Q: The target is a SAP domain-containing protein from unclassified Candidatus Nanohaloarchaea, and the binder is an antibody Fv.

Target: MSLERIKELQQKLDIDDVGQKRYLMYRIFEEVLEEIHEEVPEPENRVKKLQEGNGYPYKLAQDFLTESSTMKKREKLDKMIDYLE

Starting design: VH: DVQLQESGPSLVKPSQTLSLTCSVTGDVSEVRFWSWIRKFPGNRLEYMGFVSKKGNTFYNPSLKSRISITRDTSKNQYYLDLNSVTTEDTATYYCANRRLDYWGQGTLVTVSA VL: DIVLTQSPATLSVTPGNSVSLSCRASQSVQAFLHWYQQKSHESPRLLIKYASFLMSGIPSRFSGSGSGTDFTLSINSVETEDFGMYFCQQASTWLLTFGGGTKLEIK

The two are predicted to dock like this:
């Protein structure tokens, strides 16, 4: 699965149905995590890169998971996708 | 659609290494992470870990000193090695994608003297 | 490790009746709780993802509910094909864990 596929799914998030939107957000979240793990070359470098700065994927992933607002979840998911860019 | 099939010996002696192969066919571009799961007698399921196409791994901490999951992307094959087995490692072993929506048929491995 | 406790361990039901299966997590898994069916001599089959999303091809008599730590799989009007094992599985951490299972059997 490529960043291109993730961006295609992201464009579909502008749907009115809250339930379908939340399902799609969870699906995209899993795709993003898989992409991140595919690109990390070494355990030590992976941990360091993932923990650098406030925007590292583990922190963003935790923020996404604990966020209850659909709108704020979307914002956190968008930041995770930006990390791949 | 993706198909997964486990292969390897059905009987392994204690202290030996259990080695299994997962062969993946179909649209392999949809799967980037391959997992091993085992089901013990008594229906307990245990997630063992995964390997990615690029060789990144995650292992269940309870197994981390004994487990190795590797791949050969040119053959679309993924391997489980579990060292120093005991009779407590007797289980049905499954390969699956990381999301666990594609599973192999499972292979029973018995560890017995 | 996140421990998933399923209850009851065995559930005997007459076809046509409805049942509910419980899964409790030792800590919050948010919505990352999935349900599987496993019949004898078969691989697990994914029924429900993200607590409540019914997978394609699964009969509408199956439904799921809950979030956080308490989750329920419901089967309205159980059919003979529904007998077997049911497992919950959490995906909120990299270490995926499974419940101990509920065996659904004919009464």
């Amino acid at each position: 699965m490529s960043l291109e596929r993730i961006k295609e799914l992201q464009q579909k998030l502008d749907i009115d149905d809250v339930g379908q939107k939340r399902y799609l957000m969870y699906r995209i979240f899993e795709e993003v995590l898989e992409e991140i793990h595919e690109e990390v070359p070494e355990p030590e470098n992976r941990v360091k890169k993932l923990q650098e700065g406030n925007g590292y994927p583990y922190k963003l992933a935790q923020d996404f998971l604990t966020e209850s607002s659909t709108m704020k979840k979307r914002e956190k998911l968008d930041k995770m996708i930006d990390y791949l860019e | 659609d993706v198909q997964l099939q486990e292969s390897g010996p059905s009987l392994v002696k204690p202290s030996q290494t259990l080695s299994l192969t997962c062969s993946v066919t179909g649209d392999v571009s949809e799967v980037r992470f391959w997992s091993w799961i085992r089901k013990f007698p008594g229906n307990r399921l245990e997630y063992m870990g995964f390997v990615s196409k690029k060789g990144n791994t995650f292992y269940n901490p309870s197994l981390k000193s004994r487990i190795s999951i590797t791949r050969d992307t040119s053959k679309n094959q993924y391997y489980l090695d579990l060292n120093s087995v005991t009779t407590e490692d007797t289980a049905t072993y499954y390969c699956a994608n990381r999301r666990l929506d594609y599973w192999g048929q499972g292979t029973l491995v018995t560890v017995s003297a | 490790d996140i421990v998933l406790t399923q209850s009851p361990a065995t559930l005997s039901v007459t076809p046509g009746n409805s049942v509910s299966l419980s899964c409790r997590a030792s800590q919050s898994v948010q919505a990352f709780l999935h349900w599987y069916q496993q019949k004898s001599h078969e691989s697990p089959r994914l029924l429900i993802k993200y607590a409540s999303f019914l997978m394609s091809g699964i009969p509408s008599r199956f439904s799921g509910s809950g979030s956080g730590t308490d989750f329920t799989l419901s089967i309205n009007s159980v059919e003979t094909e529904d007998f077997g094992m049911y497992f919950c599985q959490q995906a909120s951490t990299w270490l995926l864990t499974f419940g101990g299972g509920t065996k659904l059997e004919i009464k």

How does the design sit?

A: Its heavy chain faces an acidic helix, where heavy-chain Arg32 and Arg99 form salt bridges with target glutamates. Light-chain Phe32, Tyr50 and Phe53 cover an aromatic patch comprising target Tyr23, Tyr26 and Phe29. Numbering is sequential along each chain. All structures and binding effects here are computed rather than measured.

Q: What does heavy-chain arginine 99 to serine do?

A: Predicted binding is about the same, so arginine stays. The pose shifts and salt bridges to target Glu31 and Glu34 disappear, but so does a close approach to positively charged target Arg27, which may offset the loss.

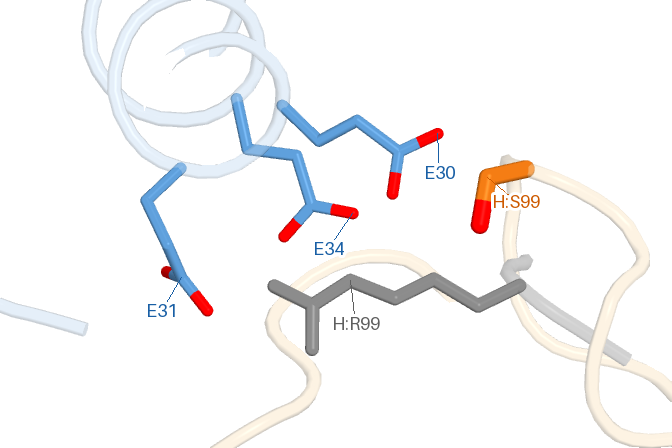
Heavy-chain arginine 99 (gray) to serine (orange), with target Glu30, Glu31 and Glu34 in blue. These views use one predicted model apiece and draw its polar contacts as dashes; only those that persist from model to model count as bonds in the text.

Q: And light-chain phenylalanine 53 to tryptophan?

A: The modelled interaction barely changes, and the edit is dropped. The larger ring reaches beyond target Tyr23 to Gly19 and Gln20, with no evident benefit.

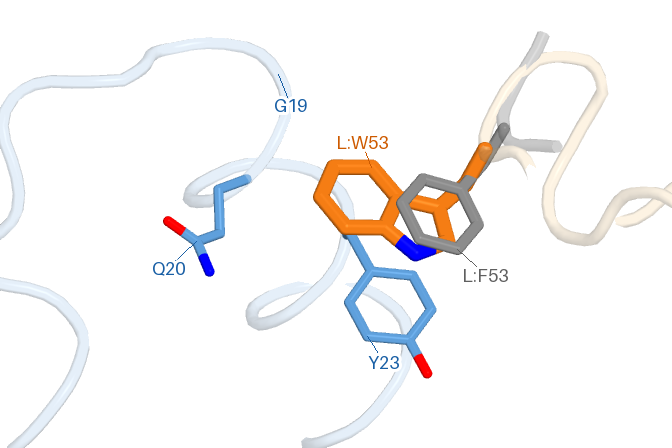
Light-chain phenylalanine 53 to tryptophan, beside target Gly19, Gln20 and Tyr23.

Q: What about heavy-chain lysine 53 to tyrosine?

A: Predicted binding is stronger, making this the best design so far. Lysine only grazes target Glu38, whereas tyrosine rests against it and hydrogen-bonds to target Glu35. Heavy-chain Ser52 and Asn56 also gain hydrogen bonds to that Glu38, suggesting a better-seated loop.

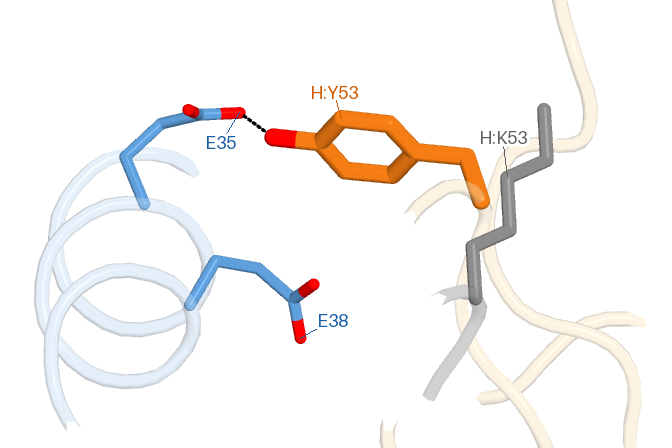
Heavy-chain lysine 53 to tyrosine, beside target Glu35 and Glu38.

Q: How does heavy-chain lysine 54 to histidine fare with light-chain threonine 93 to glutamate?

A: The modelled interaction gets weaker, so neither is kept. Histidine retains lysine's contact with target Glu38, while glutamate loses threonine's faint touch on target Gln51. Heavy-chain Tyr53 also loses its hold on target Glu35 and Glu38. Either edit could be responsible.

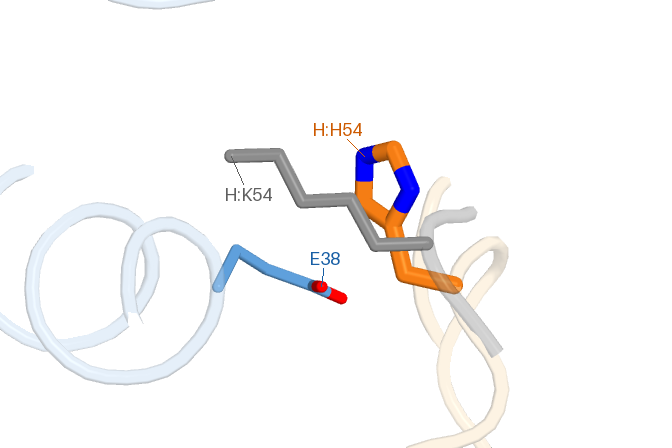
Heavy-chain lysine 54 to histidine, beside target Glu38.

Q: And heavy-chain asparagine 56 to glutamate?

A: Predicted binding is far weaker, and asparagine stays. It hydrogen-bonds to target Glu38, where another carboxylate would probably be repelled, though the mutant cannot be placed reliably enough to show this.

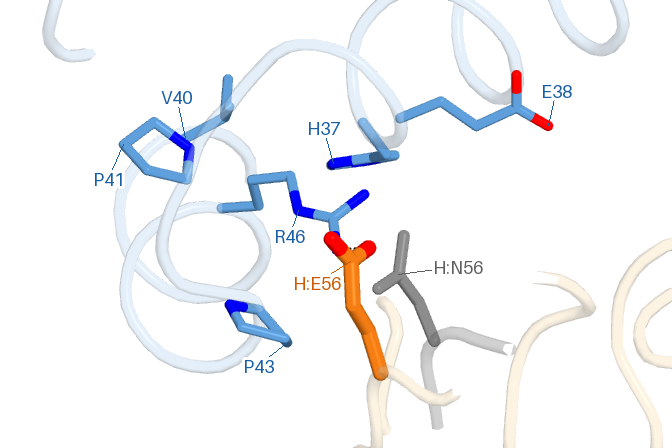
Heavy-chain asparagine 56 to glutamate, with target His37, Glu38 and Arg46.

Q: What happens with light-chain tryptophan 94 to aspartate?

A: The modelled interaction gets stronger, and the edit is carried forward. Tryptophan's contacts with target Glu34, His37 and Val47 give way to a salt bridge with target Arg46. The charge, the smaller size or both may help.

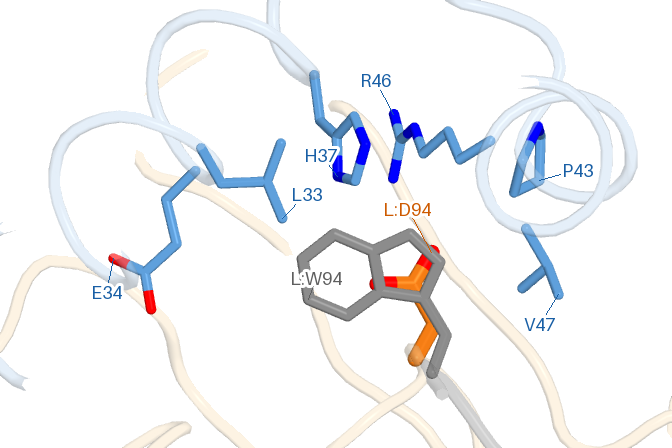
Light-chain tryptophan 94 to aspartate, with target His37, Arg46 and Val47.

Q: What of heavy-chain glutamate 30 to lysine plus light-chain lysine 49 to phenylalanine?

A: This mutant has far weaker predicted binding and is set aside. Beforehand, the glutamate brushes target Arg5 and the lysine lies against target Tyr23. No dependable pose emerges afterward, so contacts cannot explain the drop.

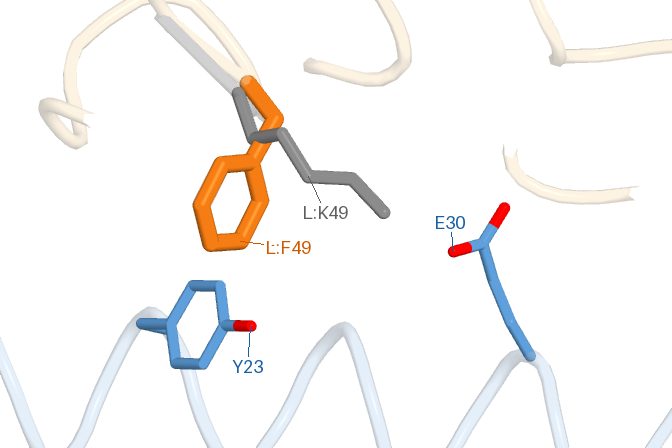
Light-chain lysine 49 to phenylalanine, laid onto the earlier pose beside target Tyr23 and Glu30.

Q: What does light-chain phenylalanine 53 to tryptophan do on the current design?

A: Predicted binding is now far weaker, so phenylalanine stays. The ring trades target Gly19 and Gln20 for Tyr26, the pose shifts, and heavy-chain Lys54 and Asn56 lose bonds to target Glu39 and Glu38. An edit's effect evidently depends on the rest of the design.

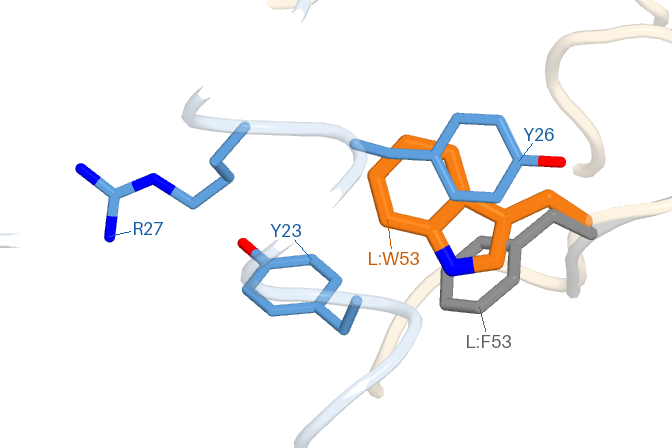
Light-chain phenylalanine 53 to tryptophan near target Tyr23, Tyr26 and Arg27, with the old binder laid onto the new pose.

Q: And light-chain glutamine 30 to phenylalanine?

A: The modelled interaction gets weaker, and this mutant is dropped. The side chain moves from target Leu65 to Gln62 as the binder shifts. New heavy-chain salt bridges apparently fail to offset lost contacts with target Tyr26, Glu34 and Glu38.

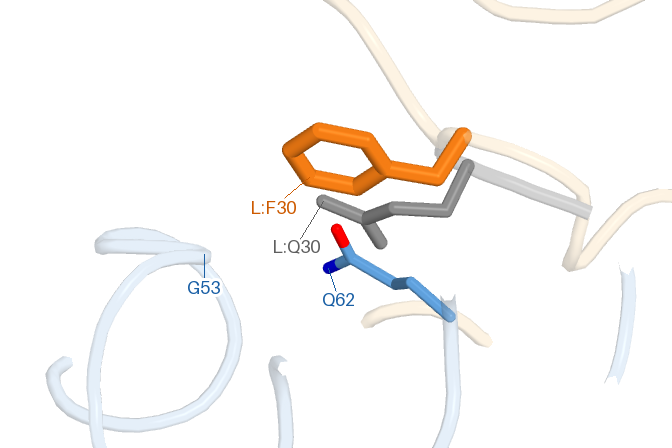
Light-chain glutamine 30 to phenylalanine near target Gly53 and Gln62, with the old binder laid onto the new pose.

Q: What about combining light-chain serine 28 to threonine, glutamine 30 to phenylalanine, serine 92 to isoleucine and threonine 93 to glycine?

A: Predicted binding is stronger, and all four are kept. Neither serine has a steady contact, but light-chain Thr28 makes a backbone hydrogen bond with target Gln51, and light-chain Ile92 meets hydrophobic target Val47 and Leu50. The phenylalanine keeps target Leu65 and adds Gln51 and Thr66, while glycine mostly withdraws from target Val47. Since the phenylalanine edit is unfavorable alone, its companions seem to matter.

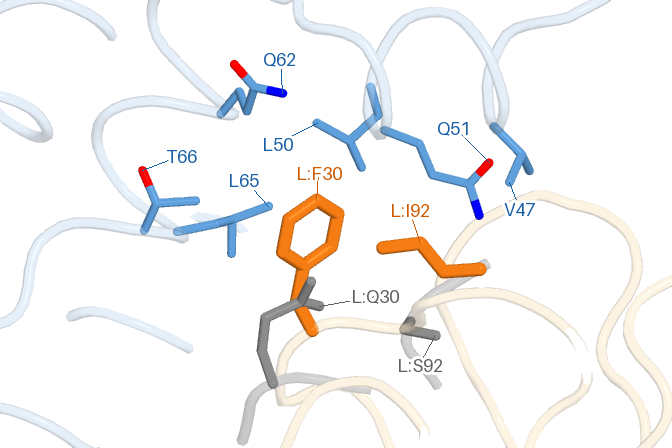
Light-chain glutamine 30 to phenylalanine and serine 92 to isoleucine, with target Val47, Leu50, Gln51 and Leu65.

Q: And reverting light-chain threonine 28 to serine and isoleucine 92 to serine?

A: The modelled interaction gets far weaker, so both reversions are rejected. These positions largely let go of target Gln51, Val47 and Leu50, and the pose moves. At least one appears important, but their effects cannot be separated.

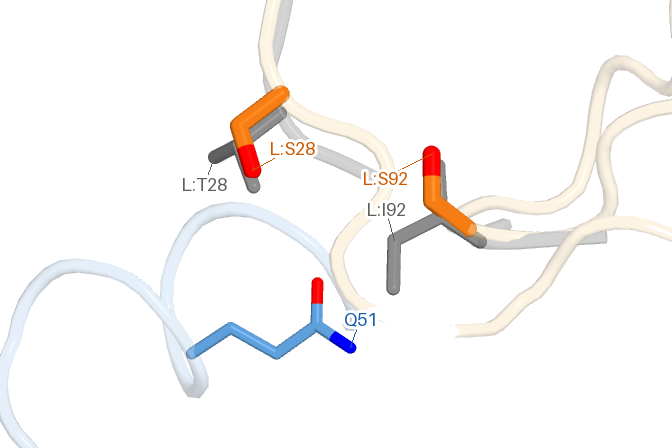
Light-chain threonine 28 and isoleucine 92 to serines near target Gln51, with the old binder laid onto the new pose.

Q: How about heavy-chain serine 52 to glutamine?

A: Predicted binding holds roughly level, and serine stays. Its hydrogen bond to target Glu38 is lost, but gains elsewhere, including a salt bridge from heavy-chain Arg98 to target Glu34, may compensate.

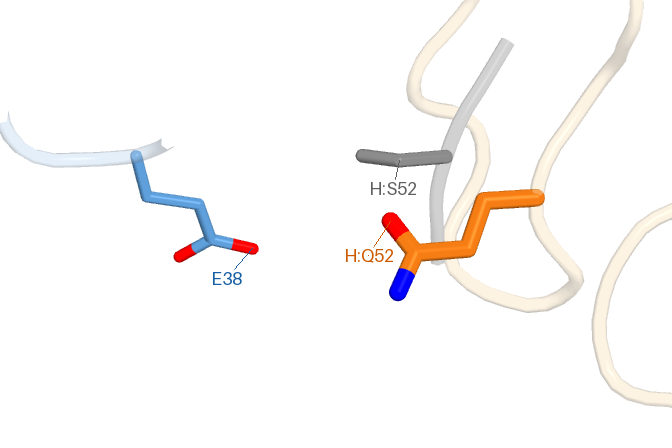
Heavy-chain serine 52 to glutamine, beside target Glu38.

Q: And light-chain phenylalanine 53 to leucine?

A: Predicted binding is weaker, so leucine is dropped. Phenylalanine covers target Gly19, Arg22, Tyr23 and Tyr26, while leucine only skims the last. The flat ring probably fits this helix face better.

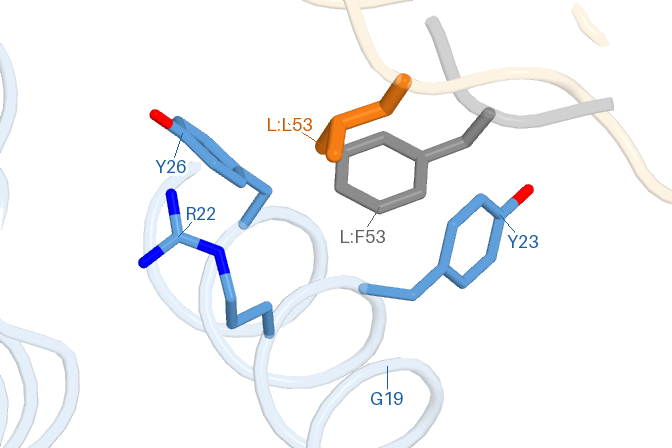
Light-chain phenylalanine 53 to leucine, with target Gly19, Arg22, Tyr23 and Tyr26.

Q: What about heavy-chain tyrosine 53 to phenylalanine with light-chain glycine 93 to tyrosine?

A: The modelled interaction is essentially unchanged, and neither is kept. Phenylalanine still meets target Glu38 but lacks the hydroxyl that bonds to Glu35. The new tyrosine adds packing against target Val47, Leu50 and Gln51, so gains and losses may cancel.

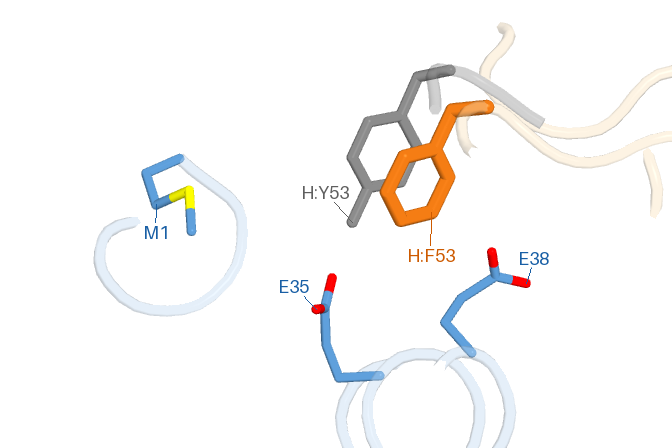
Heavy-chain tyrosine 53 to phenylalanine, with target Met1, Glu35 and Glu38.

Q: And light-chain glutamine 27 to threonine?

A: Little changes in predicted binding, so glutamine stays. Both residues hydrogen-bond to target Gln51.

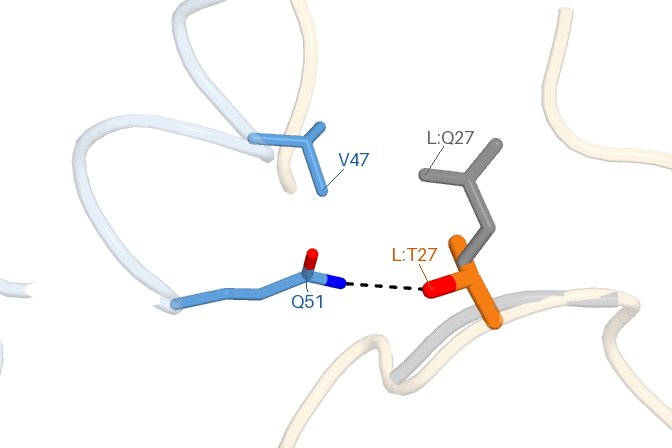
Light-chain glutamine 27 to threonine, beside target Val47 and Gln51.

Q: What comes of heavy-chain phenylalanine 33 to histidine with light-chain aspartate 94 to alanine?

A: The modelled interaction gets stronger, and both join the best design so far. Histidine replaces nonpolar contact with target Glu34 and Glu38 by a hydrogen bond to Glu38, plausibly suiting this acidic surface. Alanine gives up the salt bridge to target Arg46 and rests against target Glu42. Neither edit can be credited alone.

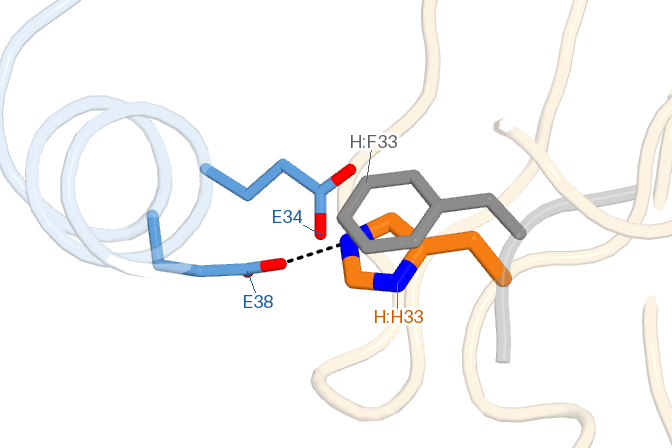
Heavy-chain phenylalanine 33 to histidine, beside target Glu34 and Glu38.

Q: And light-chain glycine 93 to tryptophan?

A: Predicted binding is weaker, so glycine stays. Tryptophan exchanges a backbone hydrogen bond with target Arg46 for contact with target Leu50 and Gln51. Light-chain Phe30 and Thr28 respectively lose those partners, suggesting that the large ring displaces its neighbors.

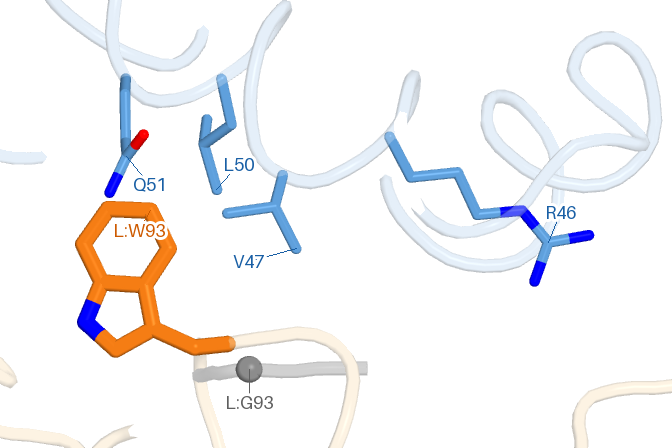
Light-chain glycine 93 to tryptophan, with target Arg46, Val47, Leu50 and Gln51.

Q: Which design is best overall?

A: It carries heavy-chain His33 and Tyr53 with light-chain Thr28, Phe30, Ile92, Gly93 and Ala94. Its predicted binding is far stronger than the starting design's, and its interface is confidently modelled.

Final design: VH: DVQLQESGPSLVKPSQTLSLTCSVTGDVSEVRHWSWIRKFPGNRLEYMGFVSYKGNTFYNPSLKSRISITRDTSKNQYYLDLNSVTTEDTATYYCANRRLDYWGQGTLVTVSA VL: DIVLTQSPATLSVTPGNSVSLSCRASQTVFAFLHWYQQKSHESPRLLIKYASFLMSGIPSRFSGSGSGTDFTLSINSVETEDFGMYFCQQAIGALLTFGGGTKLEIK

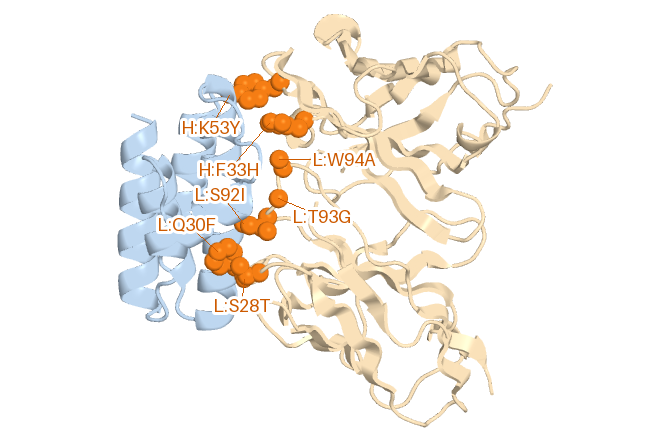
The final complex, with the target pale blue, the binder pale orange and the changed side chains as orange spheres.

Q: What does this target want from a binder?

A: Around target Glu35 and Glu38, the predictions favor hydrogen-bond donors: heavy-chain His33, Tyr53 and Asn56, with heavy-chain Lys54 pairing with target Glu39. Heavy-chain Ser52 and Arg99 seem more replaceable.

Across target Tyr23, Tyr26 and Phe29, they favor aromatic rings, supplied by light-chain Phe32, Tyr50 and Phe53. Near target Val47, Leu50, Gln51 and Leu65, they favor hydrophobic light-chain Phe30 and Ile92 as a set with Thr28 and Gly93, plus something smaller than tryptophan at light-chain 94.

They disfavor glutamate at heavy-chain 56, leucine or tryptophan at light-chain 53, tryptophan at light-chain 93, and light-chain Phe30 with serines at both 28 and 92.